User: The target is a condensation domain-containing protein from Micromonospora, possibly just one domain of it. Where does this 66-residue minibinder sit on it?

Target: MRYLEPPEVDLFLQDLRDGPSRRFRRVVVRYASDGISVDSLAAAQQRLIDDVPELADRVRRDQGGWRYEPCPVAPEVYVETHQIDIEDEAARTRLNLERDRPLDPVMGPLIRISVLRYRSGDAHLLLALHELAARMRSSRAVMRSLLAVATPVSPPAG

Starting binder: SDEVEKILREIKEELERFKKNGASSEEVDELYERYQRVVRAYRGDFNDEQLELFAEMYVAFADLLQ

Modelled complex:
């Protein structure tokens, strides 16, 4: 558990002042034609949190200043399953809504992994890092590691 | 500006009473709505001190609303 550094405090306060906006989070989206293993994503998220504990934190205030503290509830992979094709206009609408969903550092956590599954078994994978977290780990590198473990490599039996 | 800070501090005092004495969910929701109306009206005009106060109160409300 540690205090925010002065540049982190400035970023945090600007986020709260501006309200819901895209400025204060990094969102990376990838398509997976063969689908996504949610269990593999959950394991990968836990390894990221083991490496960078602040990913599972929220921002709080005490007498010493603003600090990171663990969220009471661990981050979970968010999943939506839709009986639509990725080419449908509804799929684009859902993708844009999830892309735009705010990431509130007061509620936490500072990372969100989302999976939008489509009728054919394909999916979008979304990673959102609050800018506080993006200072600690590259969003593109995190996405690369998620895809490396979460895309299936073996066909089903039979 | 001075009026905004006075209003925020009045809300903060009531929030502190709720934390000490307890409050119904309806009382907390009403106070939070008052806070949100102030924030919506003045957010772009906050100076640094008012921004700190706003952020402290937001955190305090998040704890009560959870």
């Amino acid at each position: 558990m540690r205090y925010l550094e002065p540049p982190e405090v400035d970023l945090f306060l600007q986020d709260l002042r501006d309200g819901p906006s895209r400025r204060f989070r990094r969102v990376v989206v990838r398509y997976a034609s063969d689908g996504i293993s949610v269990d593999s994503l959950a394991a990968a998220q836990q390894r990221l949190i083991d490496d960078v504990p602040e990913l599972a934190d929220r921002v709080r205030r005490d007498q010493g200043g603003w600090r990171y503290e663990p969220c009471p509830v661990a981050p979970e992979v968010y999943v939506e399953t839709h009986q639509i094709d990725i080419e449908d206009e509804a799929a684009r609408t859902r993708l844009n809504l999830e892309r735009d969903r705010p990431l509130d550092p007061v509620m936490g956590p500072l990372i969100r992994i989302s999976v939008l599954r489509y009728r054919s078994g394909d999916a979008h994978l979304l990673l959102a890092l609050h800018e506080l977290a993006a200072r600690m780990r590259s969003s593109r590198a995190v996405m690369r590691s998620l895809l490396a473990v979460a895309t299936p490599v073996s066909p089903p039996a039979g | 500006s001075d009026e905004v800070e006075k209003i925020l501090r009045e809300i903060k005092e009531e929030l502190e009473r709720f934390k000490k004495n307890g409050a119904s969910s309806e009382e907390v929701d009403e106070l939070y709505e008052r806070y949100q109306r102030v924030v919506r009206a003045y957010r772009g005009d906050f100076n640094d001190e008012q921004l700190e106060l706003f952020a402290e109160m937001y955190v305090a409300f998040a704890d009560l609303l959870q």

Reply: The site combines the target's hydrophobic L13, L16, W66 and V106 with charged residues such as D10, R17, R60, R61 and D104. The binder meets it mainly through helix 3. Every structure and binding effect here is a computer prediction, not a measurement. Each candidate is compared with its parent, the best design so far.

User: What does R43W do in the binder's helix 2?

Reply: It is expected to hurt. Both side chains lie against target R17, but only arginine hydrogen-bonds to its backbone. Losing that bond may be the cost.

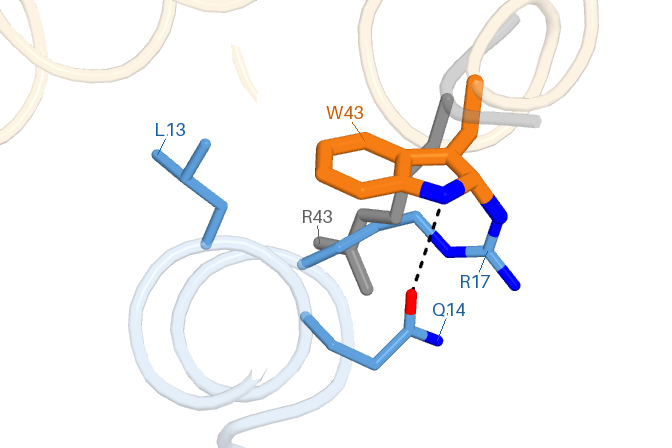
R43W near target L13, Q14 and R17, with the old binder laid onto the new pose, the old side chain gray, the new one orange and target residues blue. In every panel, a dashed line is a polar contact in that particular model; the description keeps to bonds found in a majority of the models.

User: And L51Y/Y58S, in helix 3?

Reply: The calculation strongly disfavors it. In the parent, L51 rests on target L13 and R17, while Y58 covers target L16 and V106 and hydrogen-bonds to D104. The candidate cannot be placed reliably. Serine is probably too short to replace the ring, though either change could contribute.

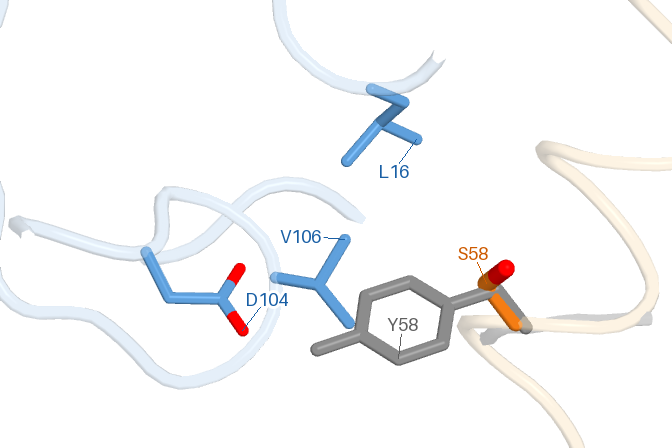
Y58S laid onto the parent's pose, near target L16, D104 and V106.

User: What about L51V/Y58R?

Reply: This is expected to be a weaker binder. R58 still meets target L16 and V106 and forms a salt bridge with D104. The shorter V51 keeps target L13 but loses R17, which binder F54 now touches. The new charge pair apparently cannot make up for the altered packing.

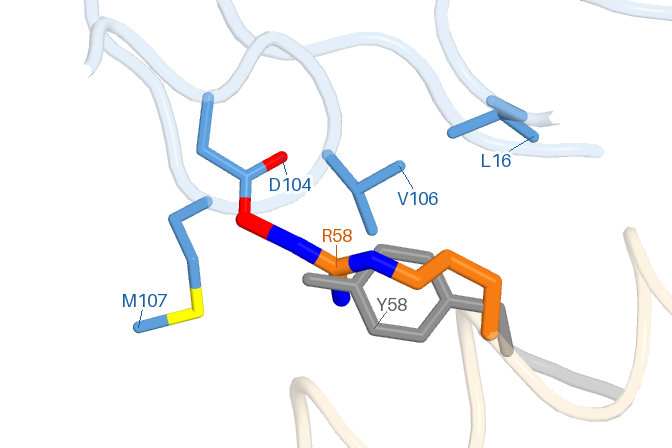
Y58R beside target L16, D104, V106 and M107.

User: How does E52Y/F54W fare, also in helix 3?

Reply: It is disfavored. Y52 touches target L13 and W66 but gives up glutamate's salt bridge to R61 and hydrogen bond to W66. W54 keeps target L16 and adds R17. The lost polar bonds plausibly outweigh the added aromatic surface.

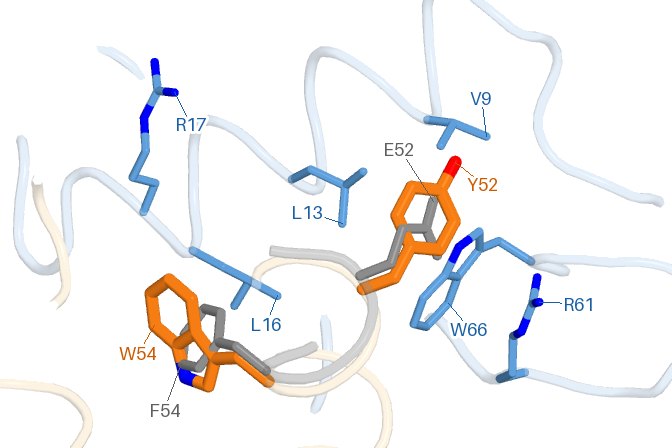
E52Y/F54W with target V9, L13, L16, R17, R61 and W66.

User: What if D48R reverses a charge early in helix 3?

Reply: That is expected to help, and the candidate becomes the parent. D48 has no lasting target contact, whereas arginine forms a salt bridge with target D10 and leans on L13. Its length and positive charge seem to suit this acidic spot, even though binder L51 loses contact with target L13.

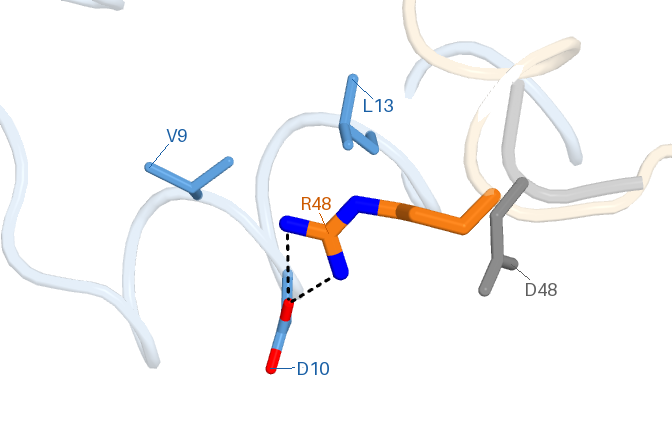
D48R beside target V9, D10 and L13.

User: What happens with L51R/F54Y?

Reply: A much weaker binder is expected. The parent's L51 and F54 both touch target R17, and F54 also meets target L16. No dependable pose emerges for the candidate, so repulsion between the new arginine and target R17 is only a possibility.

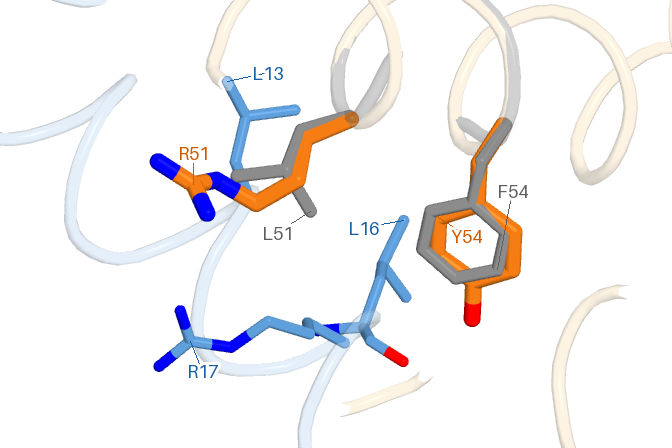
L51R/F54Y laid onto the parent's pose, near target L13, L16 and R17.

User: And R48Q/D63Q, at opposite ends of helix 3?

Reply: It is heavily disfavored. The salt bridges from R48 to target D10 and from D63 to target R60 both disappear. The glutamines only graze target L13 and R60, and the binder shifts, suggesting that these charges together help anchor the helix.

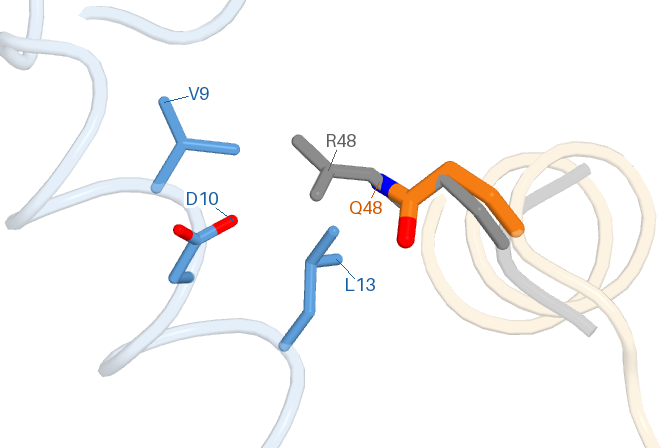
R48Q near target V9, D10 and L13.

User: What does L51Y do alone?

Reply: The change is expected to hurt. Tyrosine retains leucine's contact with target R17 and adds a hydrogen bond to it, so the contacts do not explain the result.

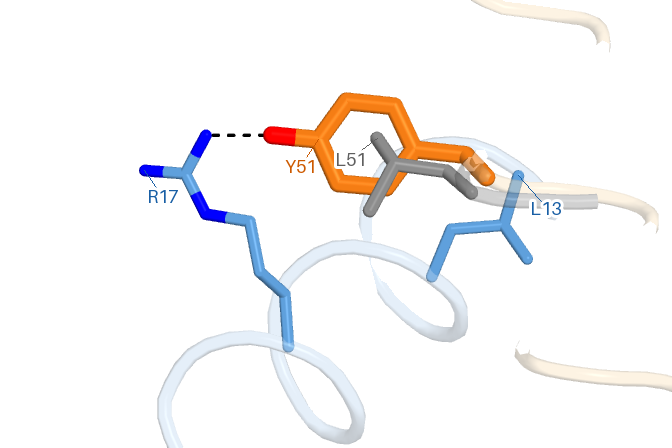
L51Y beside target L13 and R17.

User: How about G44D/F54H?

Reply: The calculation favors it, and both changes carry forward. H54 stays against target L16 and gains a hydrogen bond to its backbone, while losing phenylalanine's contact with target R17. Binder position 44, in helix 2, has no persistent target contact before or after. A polar side chain may suit the exposed backbone, but neither change is tested alone.

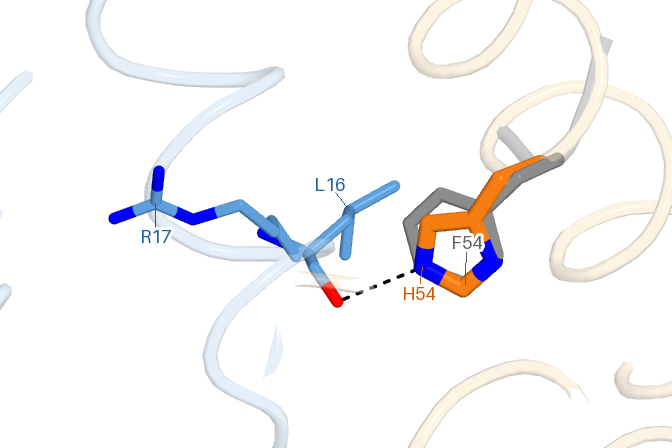
F54H beside target L16 and R17.

User: From there, what does E52W/H54Y do?

Reply: It is expected to hurt badly. Y54 preserves histidine's contacts with target L16. W52 spreads over target V9, L13 and W66 but loses the polar bonds to R61 and W66, and binder R48 leaves target L13. Removing glutamate is the likelier cause, though the larger ring at 54 may contribute.

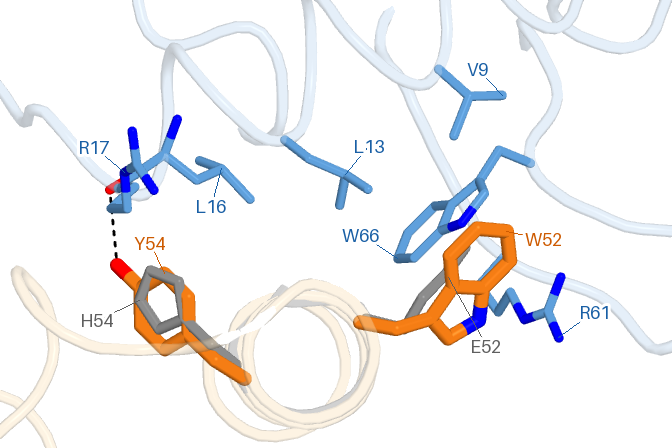
E52W/H54Y with target V9, L13, L16, R17, R61 and W66.

User: And E52D/V59Y?

Reply: This candidate is strongly disfavored, with no trustworthy placement. Aspartate keeps E52's charge but may not reach target R61 and W66. Tyrosine may also crowd the spot where binder V59, in helix 3, nestles against target R60, W66 and V106.

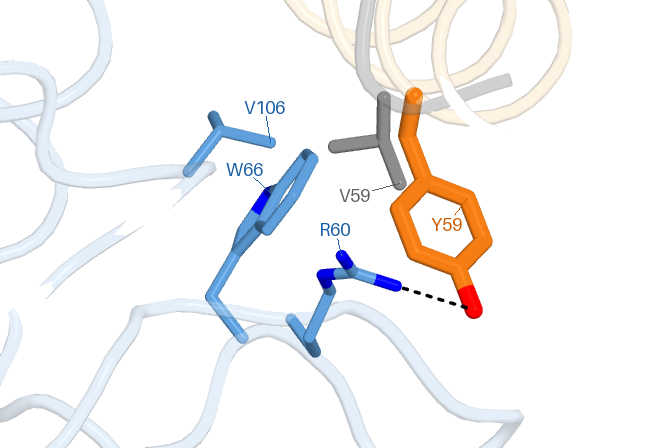
Binder V59Y with target R60, W66 and V106.

User: What comes of R43K/E56N?

Reply: Predicted binding is about unchanged, so the parent stays. K43 keeps the contact with target R17 and adds a hydrogen bond to the backbone of D18. In helix 3, N56 still touches target W66 but lacks glutamate's salt bridge to R61. Gain and loss may cancel, or both may be minor.

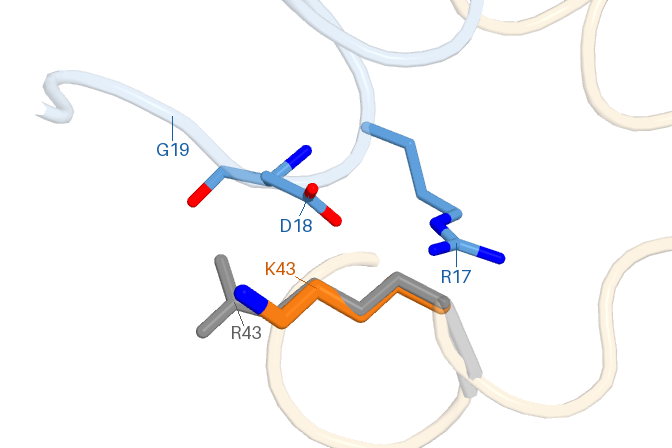
R43K near target R17, D18 and G19.

User: What about R43K/H54N?

Reply: It is expected to be a stronger binder and becomes the parent. Lysine lies against target R17, as arginine does. N54 loses histidine's backbone hydrogen bond and only brushes target L16 and R17. These contacts do not account for the gain, but they suggest that bond is dispensable.

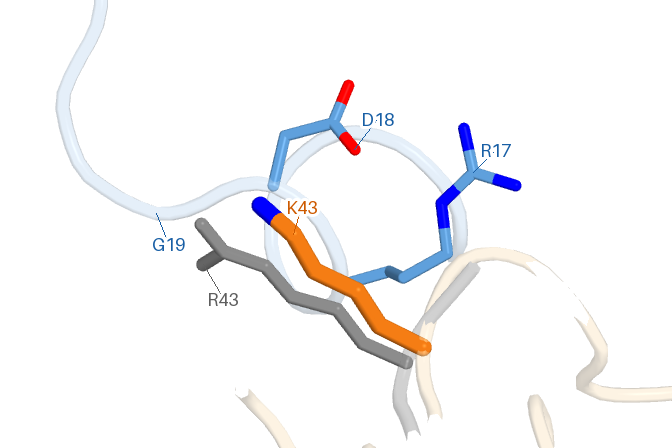
R43K with target R17, D18 and G19.

User: What is the effect of L65F, late in helix 3?

Reply: The calculation is essentially indifferent, and L65 stays. Neither side chain engages the target steadily, which probably leaves the ring little to add.

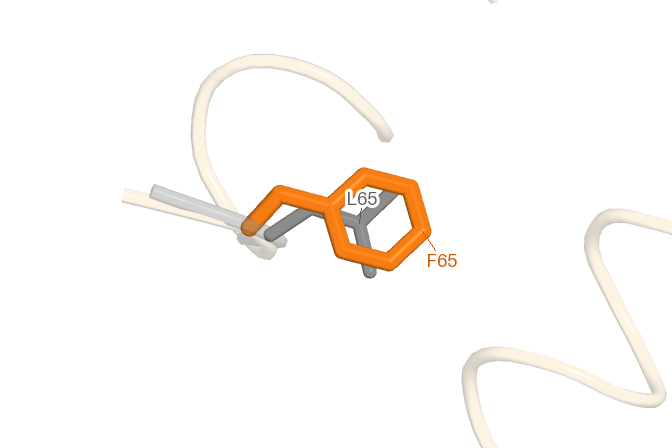
L65F, with no target residue close enough to draw.

User: And E27Q, in helix 2?

Reply: It is expected neither to help nor to hurt, and is not kept. With no sustained target contact for either residue, this charge seems unimportant to the interface.

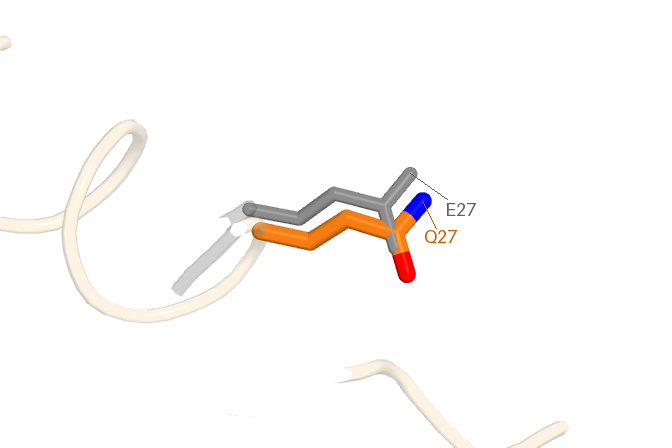
E27Q, with no target residue near enough to show.

User: How does A55W/D63W fare?

Reply: A far weaker binder is expected, and its pose is uncertain. In the parent, the small A55 in helix 3 sits against target W66, where tryptophan probably cannot fit. D63W also removes the charge that pairs with target R60.

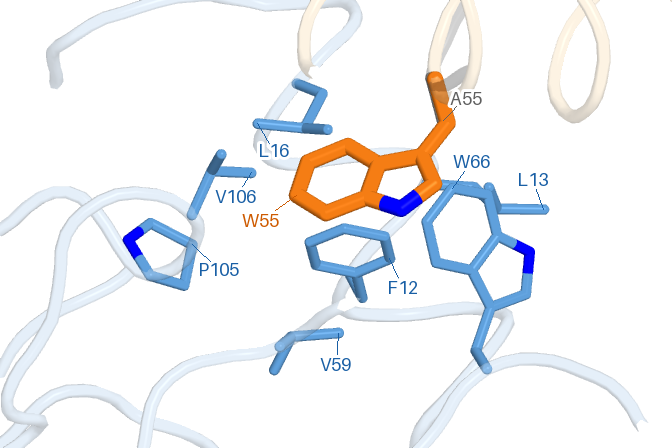
A55W laid onto the parent's pose, among the target's F12, L13, L16, V59, W66, P105 and V106.

User: What about E52K/D63E?

Reply: The calculation disfavors it by a wide margin. The binder adopts a different pose in which neither new residue holds on to the target, losing their predecessors' salt bridges to target R61 and R60. Target R61 may repel lysine, while the longer E63 may misplace its charge.

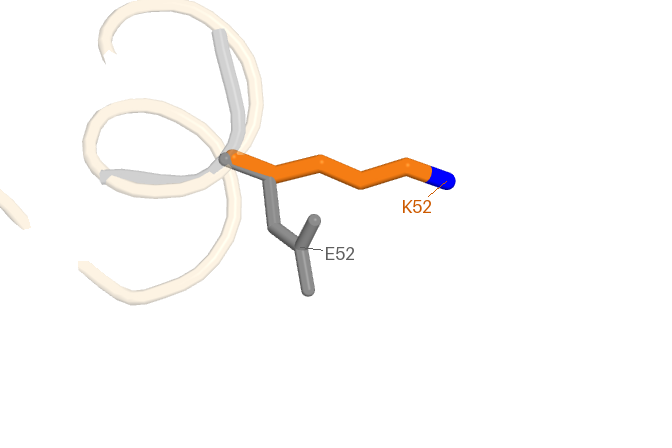
E52K with the old binder laid onto the new pose and no target residue close enough to draw.

User: Which design is best overall?

Reply: The one carrying R43K/G44D/D48R/F54N, which is strongly favored over the start and has a confidently predicted interface.

Final binder: SDEVEKILREIKEELERFKKNGASSEEVDELYERYQRVVRAYKDDFNREQLELNAEMYVAFADLLQ

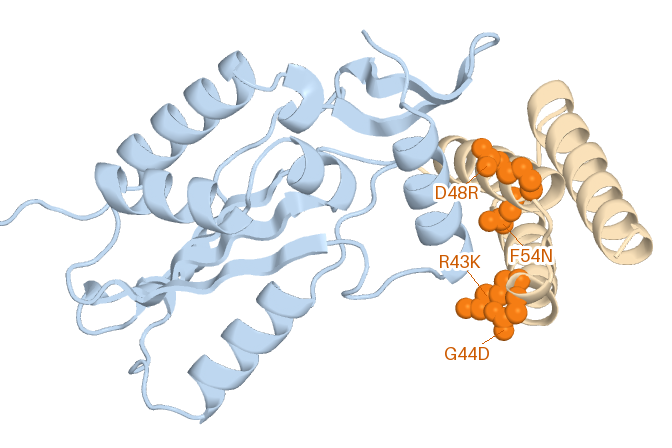
The final complex, with the target pale blue, the binder pale orange and side chains that differ from the start as orange spheres.

User: What does this target want from a binder?

Reply: The predictions favor a helix with complementary charges around a hydrophobic center. Binder R48 pairs with target D10, the one gain traced to a single change. Binder E52 bonds to target R61 and W66, and binder D63 pairs with target R60. Binder E56 also meets target R61 but appears more replaceable.

In the center, the favored design keeps L51 against target L13 and R17, small A55 and V59 against target W66, and Y58 against target L16, D104 and V106. Lysine or arginine suits binder position 43, beside target R17. Histidine or asparagine at 54 appears in the favored candidates, although always with a second change.

The predictions argue against tryptophan at 43 and tyrosine at 51. On the less direct evidence of paired changes, they also discourage replacing E52, Y58 or D63, or enlarging the side chains at 54, 55 and 59.